# Mutating an antibody Fv against an AlpA family phage regulatory protein

The target is an AlpA family phage regulatory protein from Gammaproteobacteria.

Target sequence: MSDTAKRAIPETGFLRLTDVLQFIPISRSTWWLWVANGKAPAPIKLGPKTTAWKAEEISAFIEELSNRGKL

Starting Fv, numbered sequentially along each chain: VH: QVQLQESGPGLVAPSQSLSITCTVSGFSLTKYIINWVRQPPGKGLEWLGMIWRYGGADYNSALKSRLSISKDNSKSQVFLKMNSLHTDDTARYYCARYDKRGFGYWGQGTTLTVSS VL: DIVLTQSPASLSASVGETVTITCRASGNIDGYLAWYQQKQGKSPQLLVYSASNLEDGVPSRFSGSGSGTQYSLKINSLQPEDFGSYYCQHHHGDIATFGGGTKLEIK

In silico complex, binder last:
């Protein structure tokens, strides 16, 4: 499981939730709680059943978490 | 140039509500966290709360029941609302941008006096 | 909640002296500590972040140090413009807190 994880976040493009959680190792429920409370980036709907995040927004969020000391 | 400027009513009666506005320029509220800090006359700094880039807020636990922080990204404005004012709420109120793990940019502050 | 205790509360010193202000945290804060200077009638200004990193434009006579629960701000060779109040600040997670402040006055 962990050996297949990509170690670097792409500079551009879109990430599905599974990809986001490989870079931000929290539960799905915790992630959605953060989104609902305005404490993590809101998703973009690429289609009716396709939810994603911009890679650069996830990179910026990871940097923010490091700088805020939330981790 | 990064600038923050607070504006508020100046004088308010006890038990009333306060709204202070922080107007920012030189940066986007979608990219930075804004904090509120107050300082009673002759006293130290007290953190009130913050608003995350994504619109959520966190508050000083002692004041949480009376505080609300919100923003309008398109107007570059952050709002501090405080209910049930006491004379102890008399202070200078600052907004500050979180930067480099600290508050790197501050407004000049606006004075609130709570008096009958 | 973390409580920050600054000492001394006030300090008198002469130009040219070296002074040290301390900030003790009620629990480990892992270097998430900043120092601010506030001159009379002015807004606070960030001096040091992450315990020891000097903010751009701050003179090198200022330095921060410490770890765990004990932190210090040192001002070498005081200048007239250094007199004012100093605050330590901790922020971690979704809260922040300030120390009680230290007033530095000219002797």
């Amino acid at each position: 499981m962990s050996d297949t994880a990509k170690r670097a976040i792409p500079e551009t493009g879109f990430l599905r939730l599974t990809d986001v959680l490989q870079f931000i190792p929290i539960s799905r429920s915790t992630w959605w709680l953060w989104v609902a409370n305005g404490k993590a980036p809101a998703p973009i709907k690429l289609g009716p059943k396709t939810t994603a995040w911009k890679a650069e927004e996830i990179s910026a969020f990871i940097e923010e978490l490091s700088n805020r000391g939330k981790l | 140039q990064v600038q923050l400027q607070e504006s508020g009513p100046g004088l308010v009666a006890p038990s009333q509500s306060l709204s202070i506005t922080c107007t920012v320029s030189g940066f986007s509220l979608t990219k930075y966290i804004i904090n509120w800090v107050r300082q009673p006359p002759g006293k130290g700094l007290e953190w009130l709360g913050m608003i995350w880039r994504y619109g959520g807020a966190d508050y000083n636990s002692a004041l949480k029941s009376r505080l609300s922080i919100s923003k309008d990204n398109s107007k570059s404005q952050v709002f501090l609302k405080m209910n049930s004012l006491h004379t102890d709420d008399t202070a200078r109120y600052y907004c500050a941008r979180y930067d480099k793990r600290g508050f790197g940019y501050w407004g000049q502050g606006t004075t609130l006096t709570v008096s009958s | 909640d973390i409580v920050l205790t600054q000492s001394p509360a006030s300090l008198s010193a002469s130009v040219g002296e070296t002074v040290t202000i301390t900030c003790r945290a009620s629990g480990n804060i892992d270097g998430y500590l900043a120092w601010y200077q506030q001159k009379q009638g002015k807004s606070p200004q960030l001096l040091v972040y992450s315990a020891s990193n000097l903010e751009d434009g701050v003179p090198s006579r200022f330095s921060g140090s410490g770890s765990g629960t004990q932190y210090s701000l040192k001002i070498n060779s005081l200048q007239p413009e250094d007199f004012g109040s100093y605050y330590c600040q901790h922020h971690h997670g979704d809260i922040a807190t300030f120390g009680g402040g230290t007033k530095l006055e000219i002797k």

All structures and changes in binding described here are computed predictions, and none has been measured.

## Round 1: heavy-chain Y54R and Y98H

The starting Fv is the first reference. Heavy-chain Y54, in CDR-H2, lies against the target's G38–P41 loop and F61, and becomes arginine. Heavy-chain Y98, in CDR-H3, rests on target N67 and R68, hydrogen-bonding to their backbone, and becomes histidine.

The pair comes out behind in the prediction. H98 stays on N67 and R68. R54 forms salt bridges with target E57 and E64, while heavy-chain R53 loses its bridge to E57. The neighbouring arginines may compete for the same acids, though either mutation could be responsible.

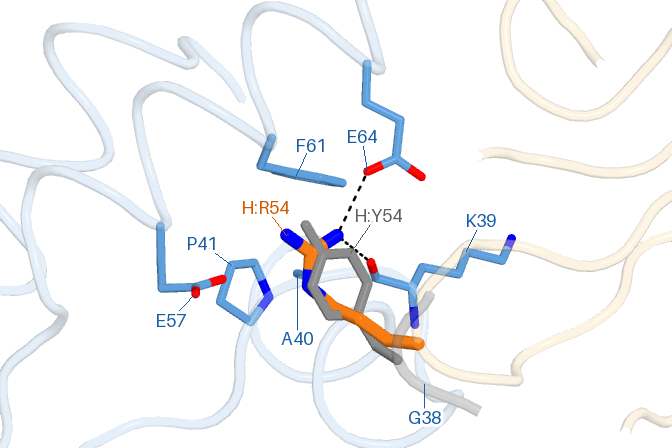
Heavy-chain Y54R, with the old side chain gray, the new one orange, and target G38–P41, E57, F61 and E64 blue. Here and below, any dashes link polar atoms that lie close in one sampled model; only those that persist from model to model count as bonds in the text.

## Round 2: light-chain H92S and G93L

Both mutations fall in CDR-L3, where H92 only grazes target R68 and G69, and the G93 backbone hydrogen-bonds to R68.

Predicted binding is about level, so the reference stays. L93 still holds R68 through its backbone and also reaches target L65. A side chain seems tolerable here when the backbone bonding survives, at least alongside S92.

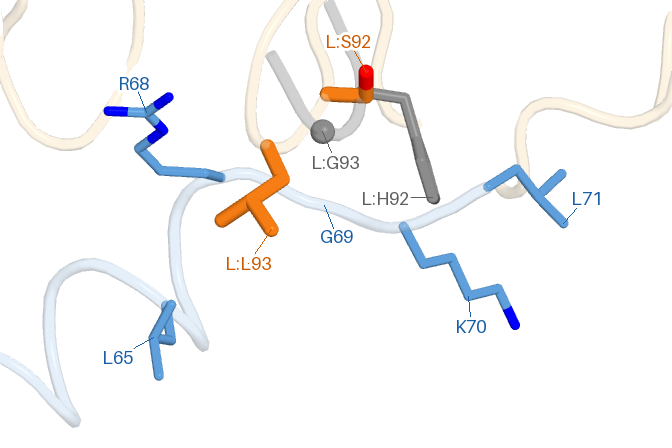
Light-chain H92S and G93L beside target L65 and R68–L71.

## Round 3: heavy-chain W52N

W52 in CDR-H2 spreads across target K39, E64 and K70. It is replaced by the much smaller asparagine.

The result is a predicted loss. The model cannot place this variant reliably, so its contacts are unknown. A short amide probably cannot replace the broad surface that tryptophan offers to those long side chains.

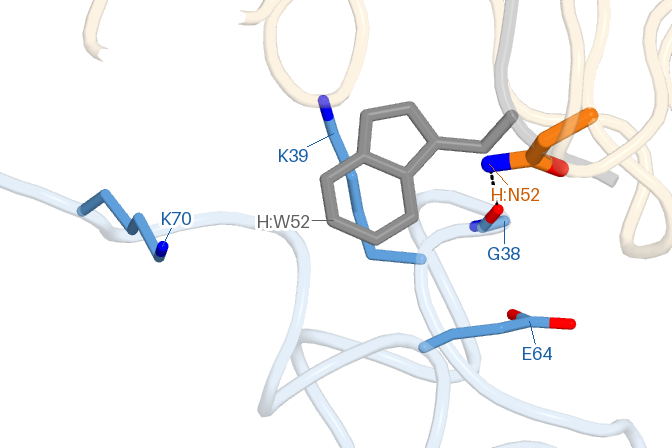
Heavy-chain W52N with target G38, K39, E64 and K70.

## Round 4: heavy-chain Y54R

Arginine again replaces the tyrosine that covers target G38–P41 and F61, this time alone.

The modelled interface deteriorates, so Y54R is unfavourable even without Y98H. No dependable binding geometry emerges, and a preference for an aromatic ring on this patch is only an inference.

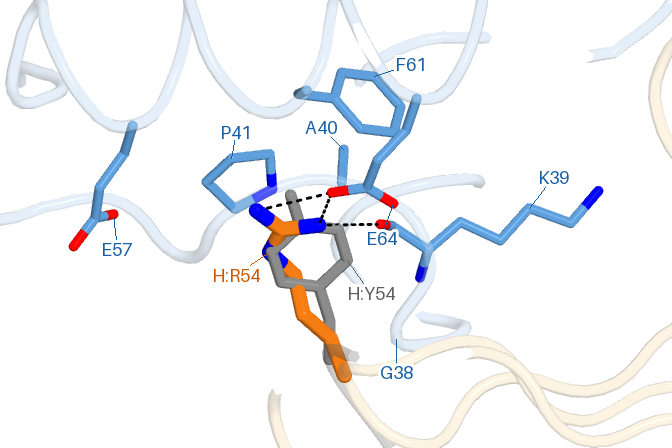
Heavy-chain Y54R near target G38–P41, E57, F61 and E64.

## Round 5: heavy-chain R53M and R101E

Heavy-chain R53 forms salt bridges with target E57 and E64. R101, in CDR-H3, leans on target N67 and hydrogen-bonds to the backbone of S66 and N67. One arginine becomes neutral and the other acidic.

This variant falls far behind in the prediction, with no trustworthy placement on the target. Making the binder more negative beside a glutamate-rich helix is a plausible cause, but the individual effects cannot be separated.

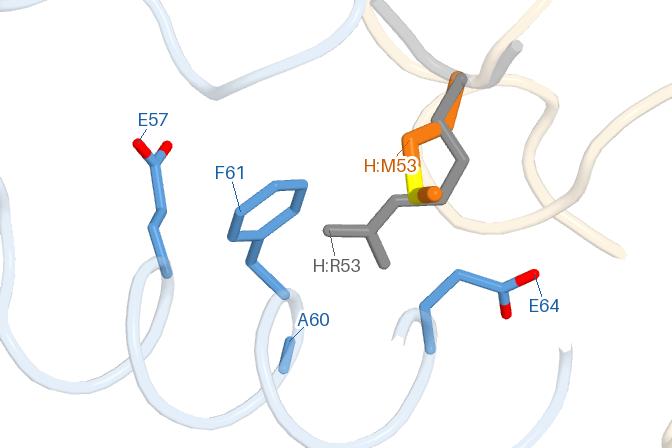
Heavy-chain R53M with target E57, A60, F61 and E64.

## Round 6: heavy-chain Y54W and light-chain H91Y

Heavy-chain Y54, on target G38–P41 and F61, becomes the larger tryptophan. Light-chain H91, which sits against target R68 from CDR-L3, becomes tyrosine.

Together they give a predicted gain and become the new reference. W54 covers K39–P41 and F61 and adds a hydrogen bond to target E57. Y91 hardly reaches R68, and heavy-chain Y98 loses its bond to the target N67 backbone. The indole, a wide ring with an NH donor, looks suited to a nonpolar patch edged by an acid, although this round cannot credit either mutation alone.

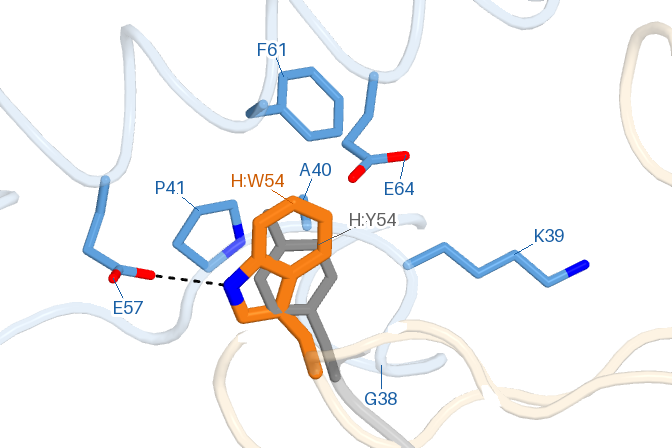
Heavy-chain Y54W among target G38–P41, E57, F61 and E64.

## Round 7: light-chain G93D

In the reference, G93 hydrogen-bonds to target R68, including a link from backbone to backbone. The mutation puts an aspartate near this basic residue.

It comes out behind in the prediction. D93 merely brushes target K70, and the bonds to R68 disappear. Heavy-chain M50 also leaves R68, and heavy-chain K100 leaves target E63. Backbone fit apparently matters more here than a complementary charge.

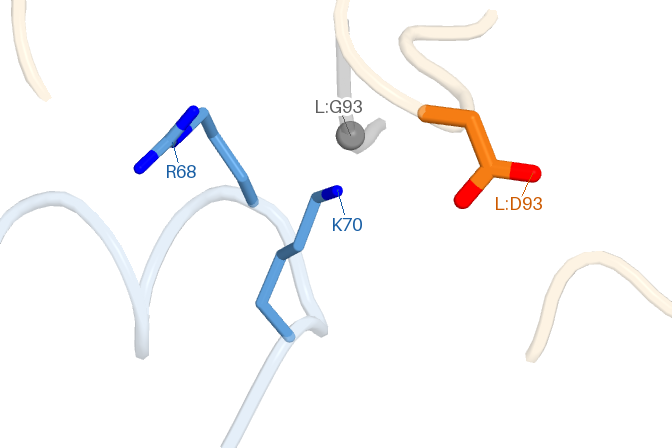
Light-chain G93D with target R68 and K70.

## Round 8: heavy-chain G56K

Lysine replaces G56 in CDR-H2, whose backbone hydrogen-bonds to that of target G38.

A predicted loss follows. K56 keeps the bond and adds contact with target N37–K39, but the salt bridge between heavy-chain D58 and target K39 breaks. The extra positive charge may disturb that pairing.

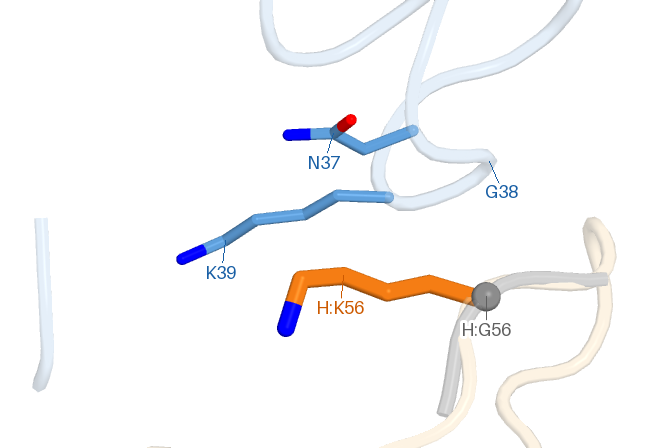
Heavy-chain G56K beside target N37, G38 and K39.

## Round 9: light-chain Y32F

Y32 in CDR-L1 makes only glancing contact with target S66 and N67 in the reference. Phenylalanine removes its hydroxyl.

The prediction is essentially unchanged, and Y32 is kept. F32 settles against target R68 and G69, while heavy-chain W52 loses contact with R68. The hydroxyl seems to contribute little in this background.

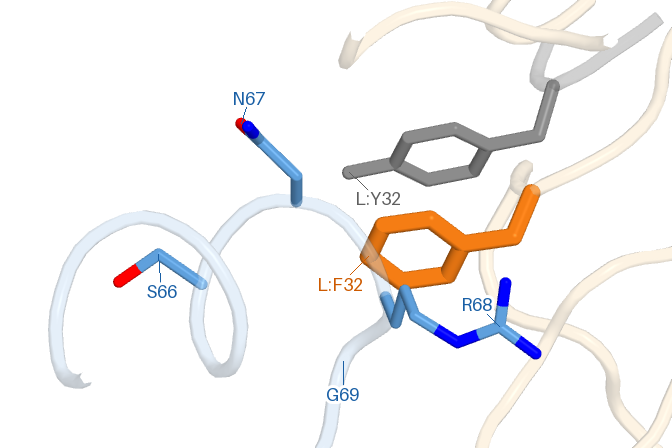
Light-chain Y32F with target S66–G69.

## Round 10: light-chain G93P

G93, linked through its main chain to target R68, now becomes proline.

The modelled interface deteriorates. P93 touches target R68 and G69 and retains some hydrogen bonding to R68, which also gains contacts from heavy-chain I33 and light-chain H92. However, the backbone-to-backbone bond is gone, as it is with aspartate but not leucine. Proline's missing NH and restricted geometry could explain this.

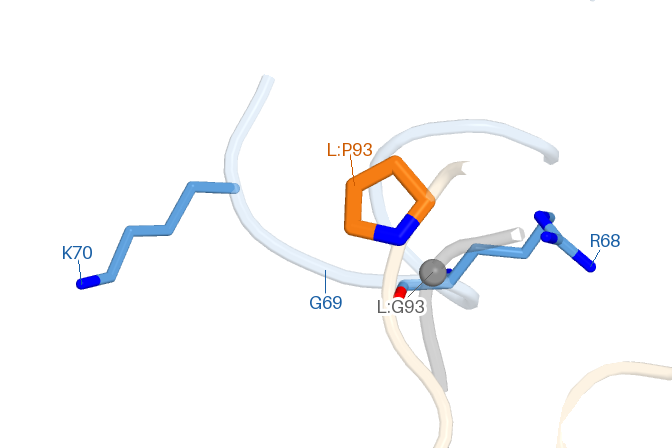
Light-chain G93P next to target R68, G69 and K70.

## Round 11: heavy-chain Y98L

Y98 only skims target N67 in the current reference. Leucine exchanges its ring for a smaller aliphatic group.

There is no appreciable predicted change, and the reference stands. L98 finds no lasting contact, and target R68 loses its contact with heavy-chain M50 and a hydrogen bond from light-chain G93. The tyrosine may be doing little here, though it is unclear why the other losses go unpenalized.

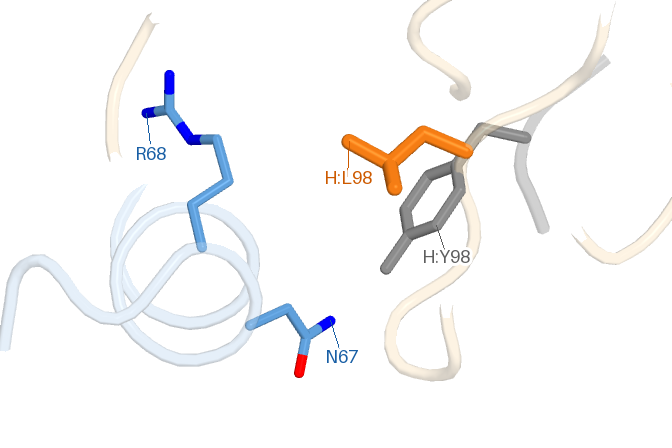
Heavy-chain Y98L with target N67 and R68.

## Round 12: light-chain D94N

D94 in CDR-L3 forms a salt bridge with target K70. Asparagine has a similar shape without the charge.

The variant comes out ahead in the prediction and becomes the reference. N94 rests on target L71, light-chain H92 meets K70, and light-chain Y32 contacts target N67 and hydrogen-bonds to the S66 backbone. Giving up the bridge may let the target's tail settle more broadly against the light chain.

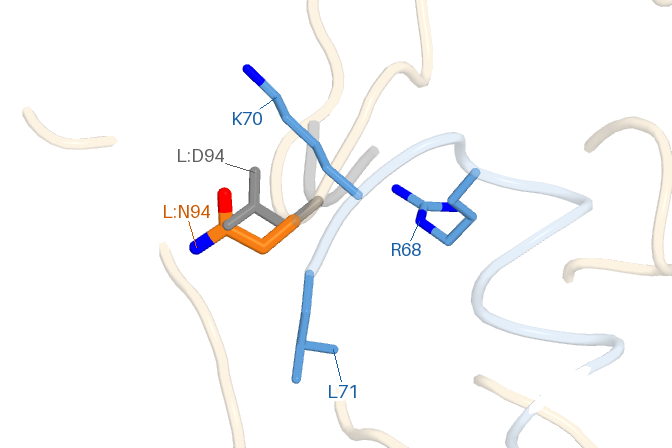
Light-chain D94N near target R68, K70 and L71.

## Round 13: heavy-chain G55Y and G56R

These CDR-H2 glycines both face target G38: G55 touches it lightly, and G56 bonds to its backbone. Each receives a bulky side chain.

The predicted loss is large, and the model finds no convincing arrangement for the complex. The turn may need glycine's flexibility, or R56 may bring the same charge problem suspected for K56.

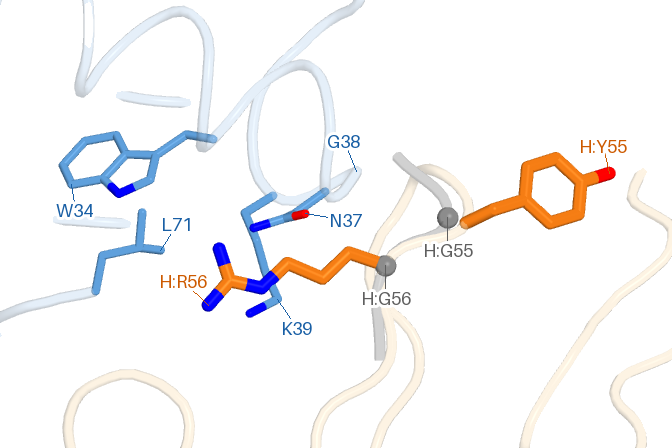
Heavy-chain G55Y and G56R, laid onto the earlier design's pose, with target W34, N37–K39 and L71.

## Round 14: heavy-chain Y98R

Y98, which now lies against target R68, is changed to arginine.

The modelled interface deteriorates sharply. R98 forms a salt bridge with target E64 but no longer supports R68. Heavy-chain M50 also loses R68, heavy-chain W52 loses target L71, and light-chain Y32 loses target N67. A positive charge near R68 probably unsettles this whole end of the target.

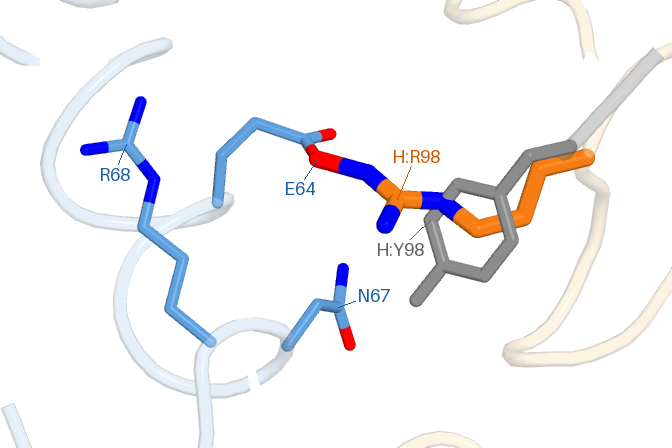
Heavy-chain Y98R with target E64, N67 and R68.

## Round 15: heavy-chain M50L and D58Q

In CDR-H2, M50 supports target R68 and D58 pairs with target K39. The mutations introduce a branched side chain at the first position and remove the charge at the second.

The pair lands far behind in the prediction, with a geometry too uncertain to read contacts from. Losing the K39 salt bridge, fitting R68 less well, or both could account for it.

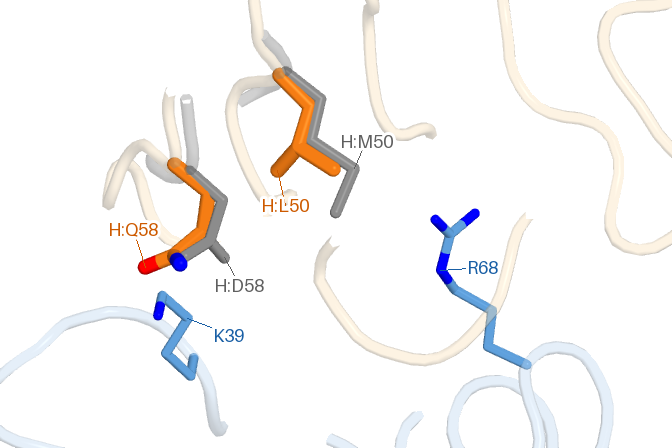
Heavy-chain M50L and D58Q, superimposed on the earlier design's pose, with target K39 and R68.

## Round 16: heavy-chain W54R

W54 covers target G38–P41, A60 and F61 and hydrogen-bonds to E57. Arginine takes its place.

This is a predicted loss. R54 bridges to target E57 and E64 and bonds to the K39 backbone, and heavy-chain R53 gains a bridge to E64. Yet the packing at position 54 shrinks to A40 and P41. Ion pairs, which must shed water to form, seem a poor trade for that nonpolar coverage.

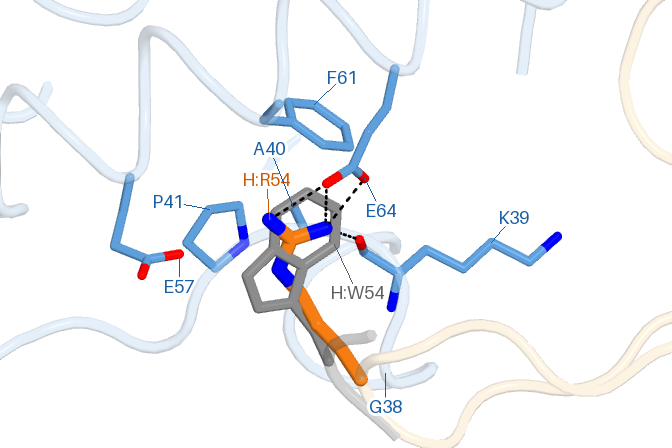
Heavy-chain W54R against target G38–P41, E57, F61 and E64.

## Round 17: heavy-chain W54Y

The same tryptophan, spanning the target's loop and helix and bonded to E57, reverts to the starting tyrosine. Light-chain Y91 and N94 remain.

The prediction shows a large loss. Y54 still covers target G38–P41 and F61, but misses A60 and the E57 bond. Heavy-chain R53 gains a bridge to target E64, while heavy-chain M50 and Y98 lose target R68 and heavy-chain W52 loses L71. This isolates tryptophan's value in the present background and suggests that it helps position the rest of the interface.

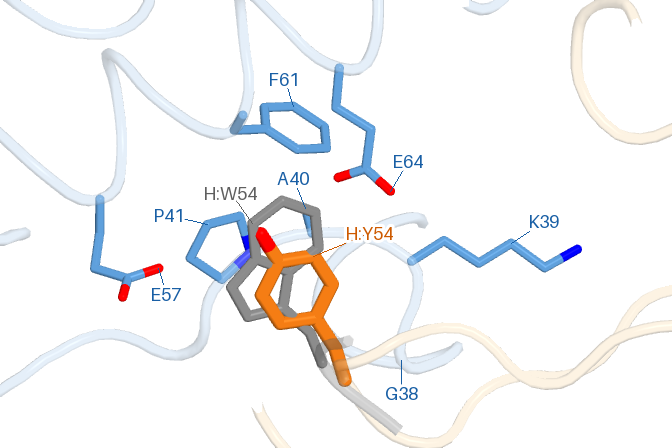
Heavy-chain W54Y with target G38–P41, E57, F61 and E64.

## Round 18: heavy-chain Y98F

Y98 sits against target R68. Phenylalanine keeps the ring and drops the hydroxyl.

The modelled interface improves, making this the new reference. F98 contacts both N67 and R68 on the target, while heavy-chain W54 trades contact with target G38 for E64. The hydroxyl has no target hydrogen bond in the preceding reference, so removing it may let the ring fit more closely at little cost.

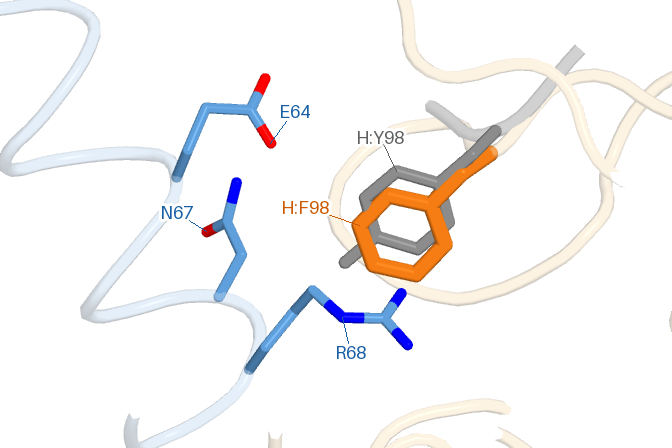
Heavy-chain Y98F beside target E64, N67 and R68.

## The final design and what the target wants

The best design carries heavy-chain Y54W and Y98F with light-chain H91Y and D94N. It comes out far ahead of the start in the prediction, and its interface is modelled with confidence. H91Y is never tested alone, so its contribution is unknown.

Final sequence: VH: QVQLQESGPGLVAPSQSLSITCTVSGFSLTKYIINWVRQPPGKGLEWLGMIWRWGGADYNSALKSRLSISKDNSKSQVFLKMNSLHTDDTARYYCARFDKRGFGYWGQGTTLTVSS VL: DIVLTQSPASLSASVGETVTITCRASGNIDGYLAWYQQKQGKSPQLLVYSASNLEDGVPSRFSGSGSGTQYSLKINSLQPEDFGSYYCQHYHGNIATFGGGTKLEIK

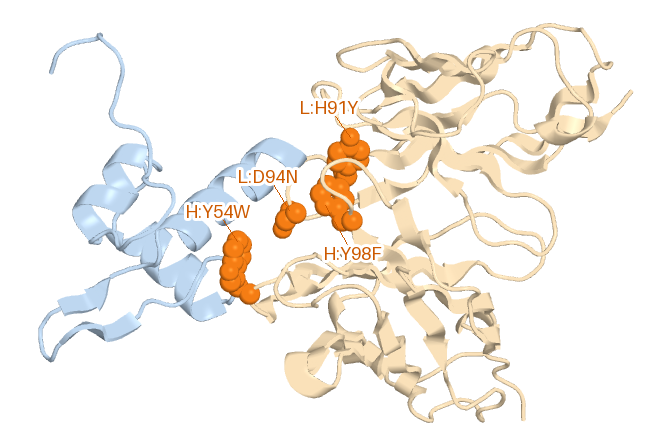
The whole final complex, with the target pale blue, the binder pale orange and the side chains that differ from the start as orange spheres.

The predictions favor tryptophan at heavy-chain position 54, where it covers target K39–P41, A60, F61 and E64 and hydrogen-bonds to E57. Nearby, they favor keeping the broad ring of heavy-chain W52 and the small G56 against the target's G38 backbone. Heavy-chain D58 and K100 supply modelled salt bridges to target K39 and E63, respectively, though neither is mutated alone.

Around target R68, the predictions favor uncharged packing and backbone hydrogen bonds. Phenylalanine does best among the residues tried at heavy-chain position 98, with heavy-chain M50 and light-chain Y32 also lining R68. Light-chain position 93 should preserve its bond to the R68 backbone, as glycine does, and neutral asparagine is preferred to aspartate at light-chain position 94.

The predictions disfavor added positive charge at heavy-chain positions 54, 56 and 98, and aspartate or proline at light-chain position 93. The heavy-chain pairs R53M/R101E, G55Y/G56R and M50L/D58Q fare especially poorly. On this target, a new salt bridge is not expected to pay for lost aromatic packing.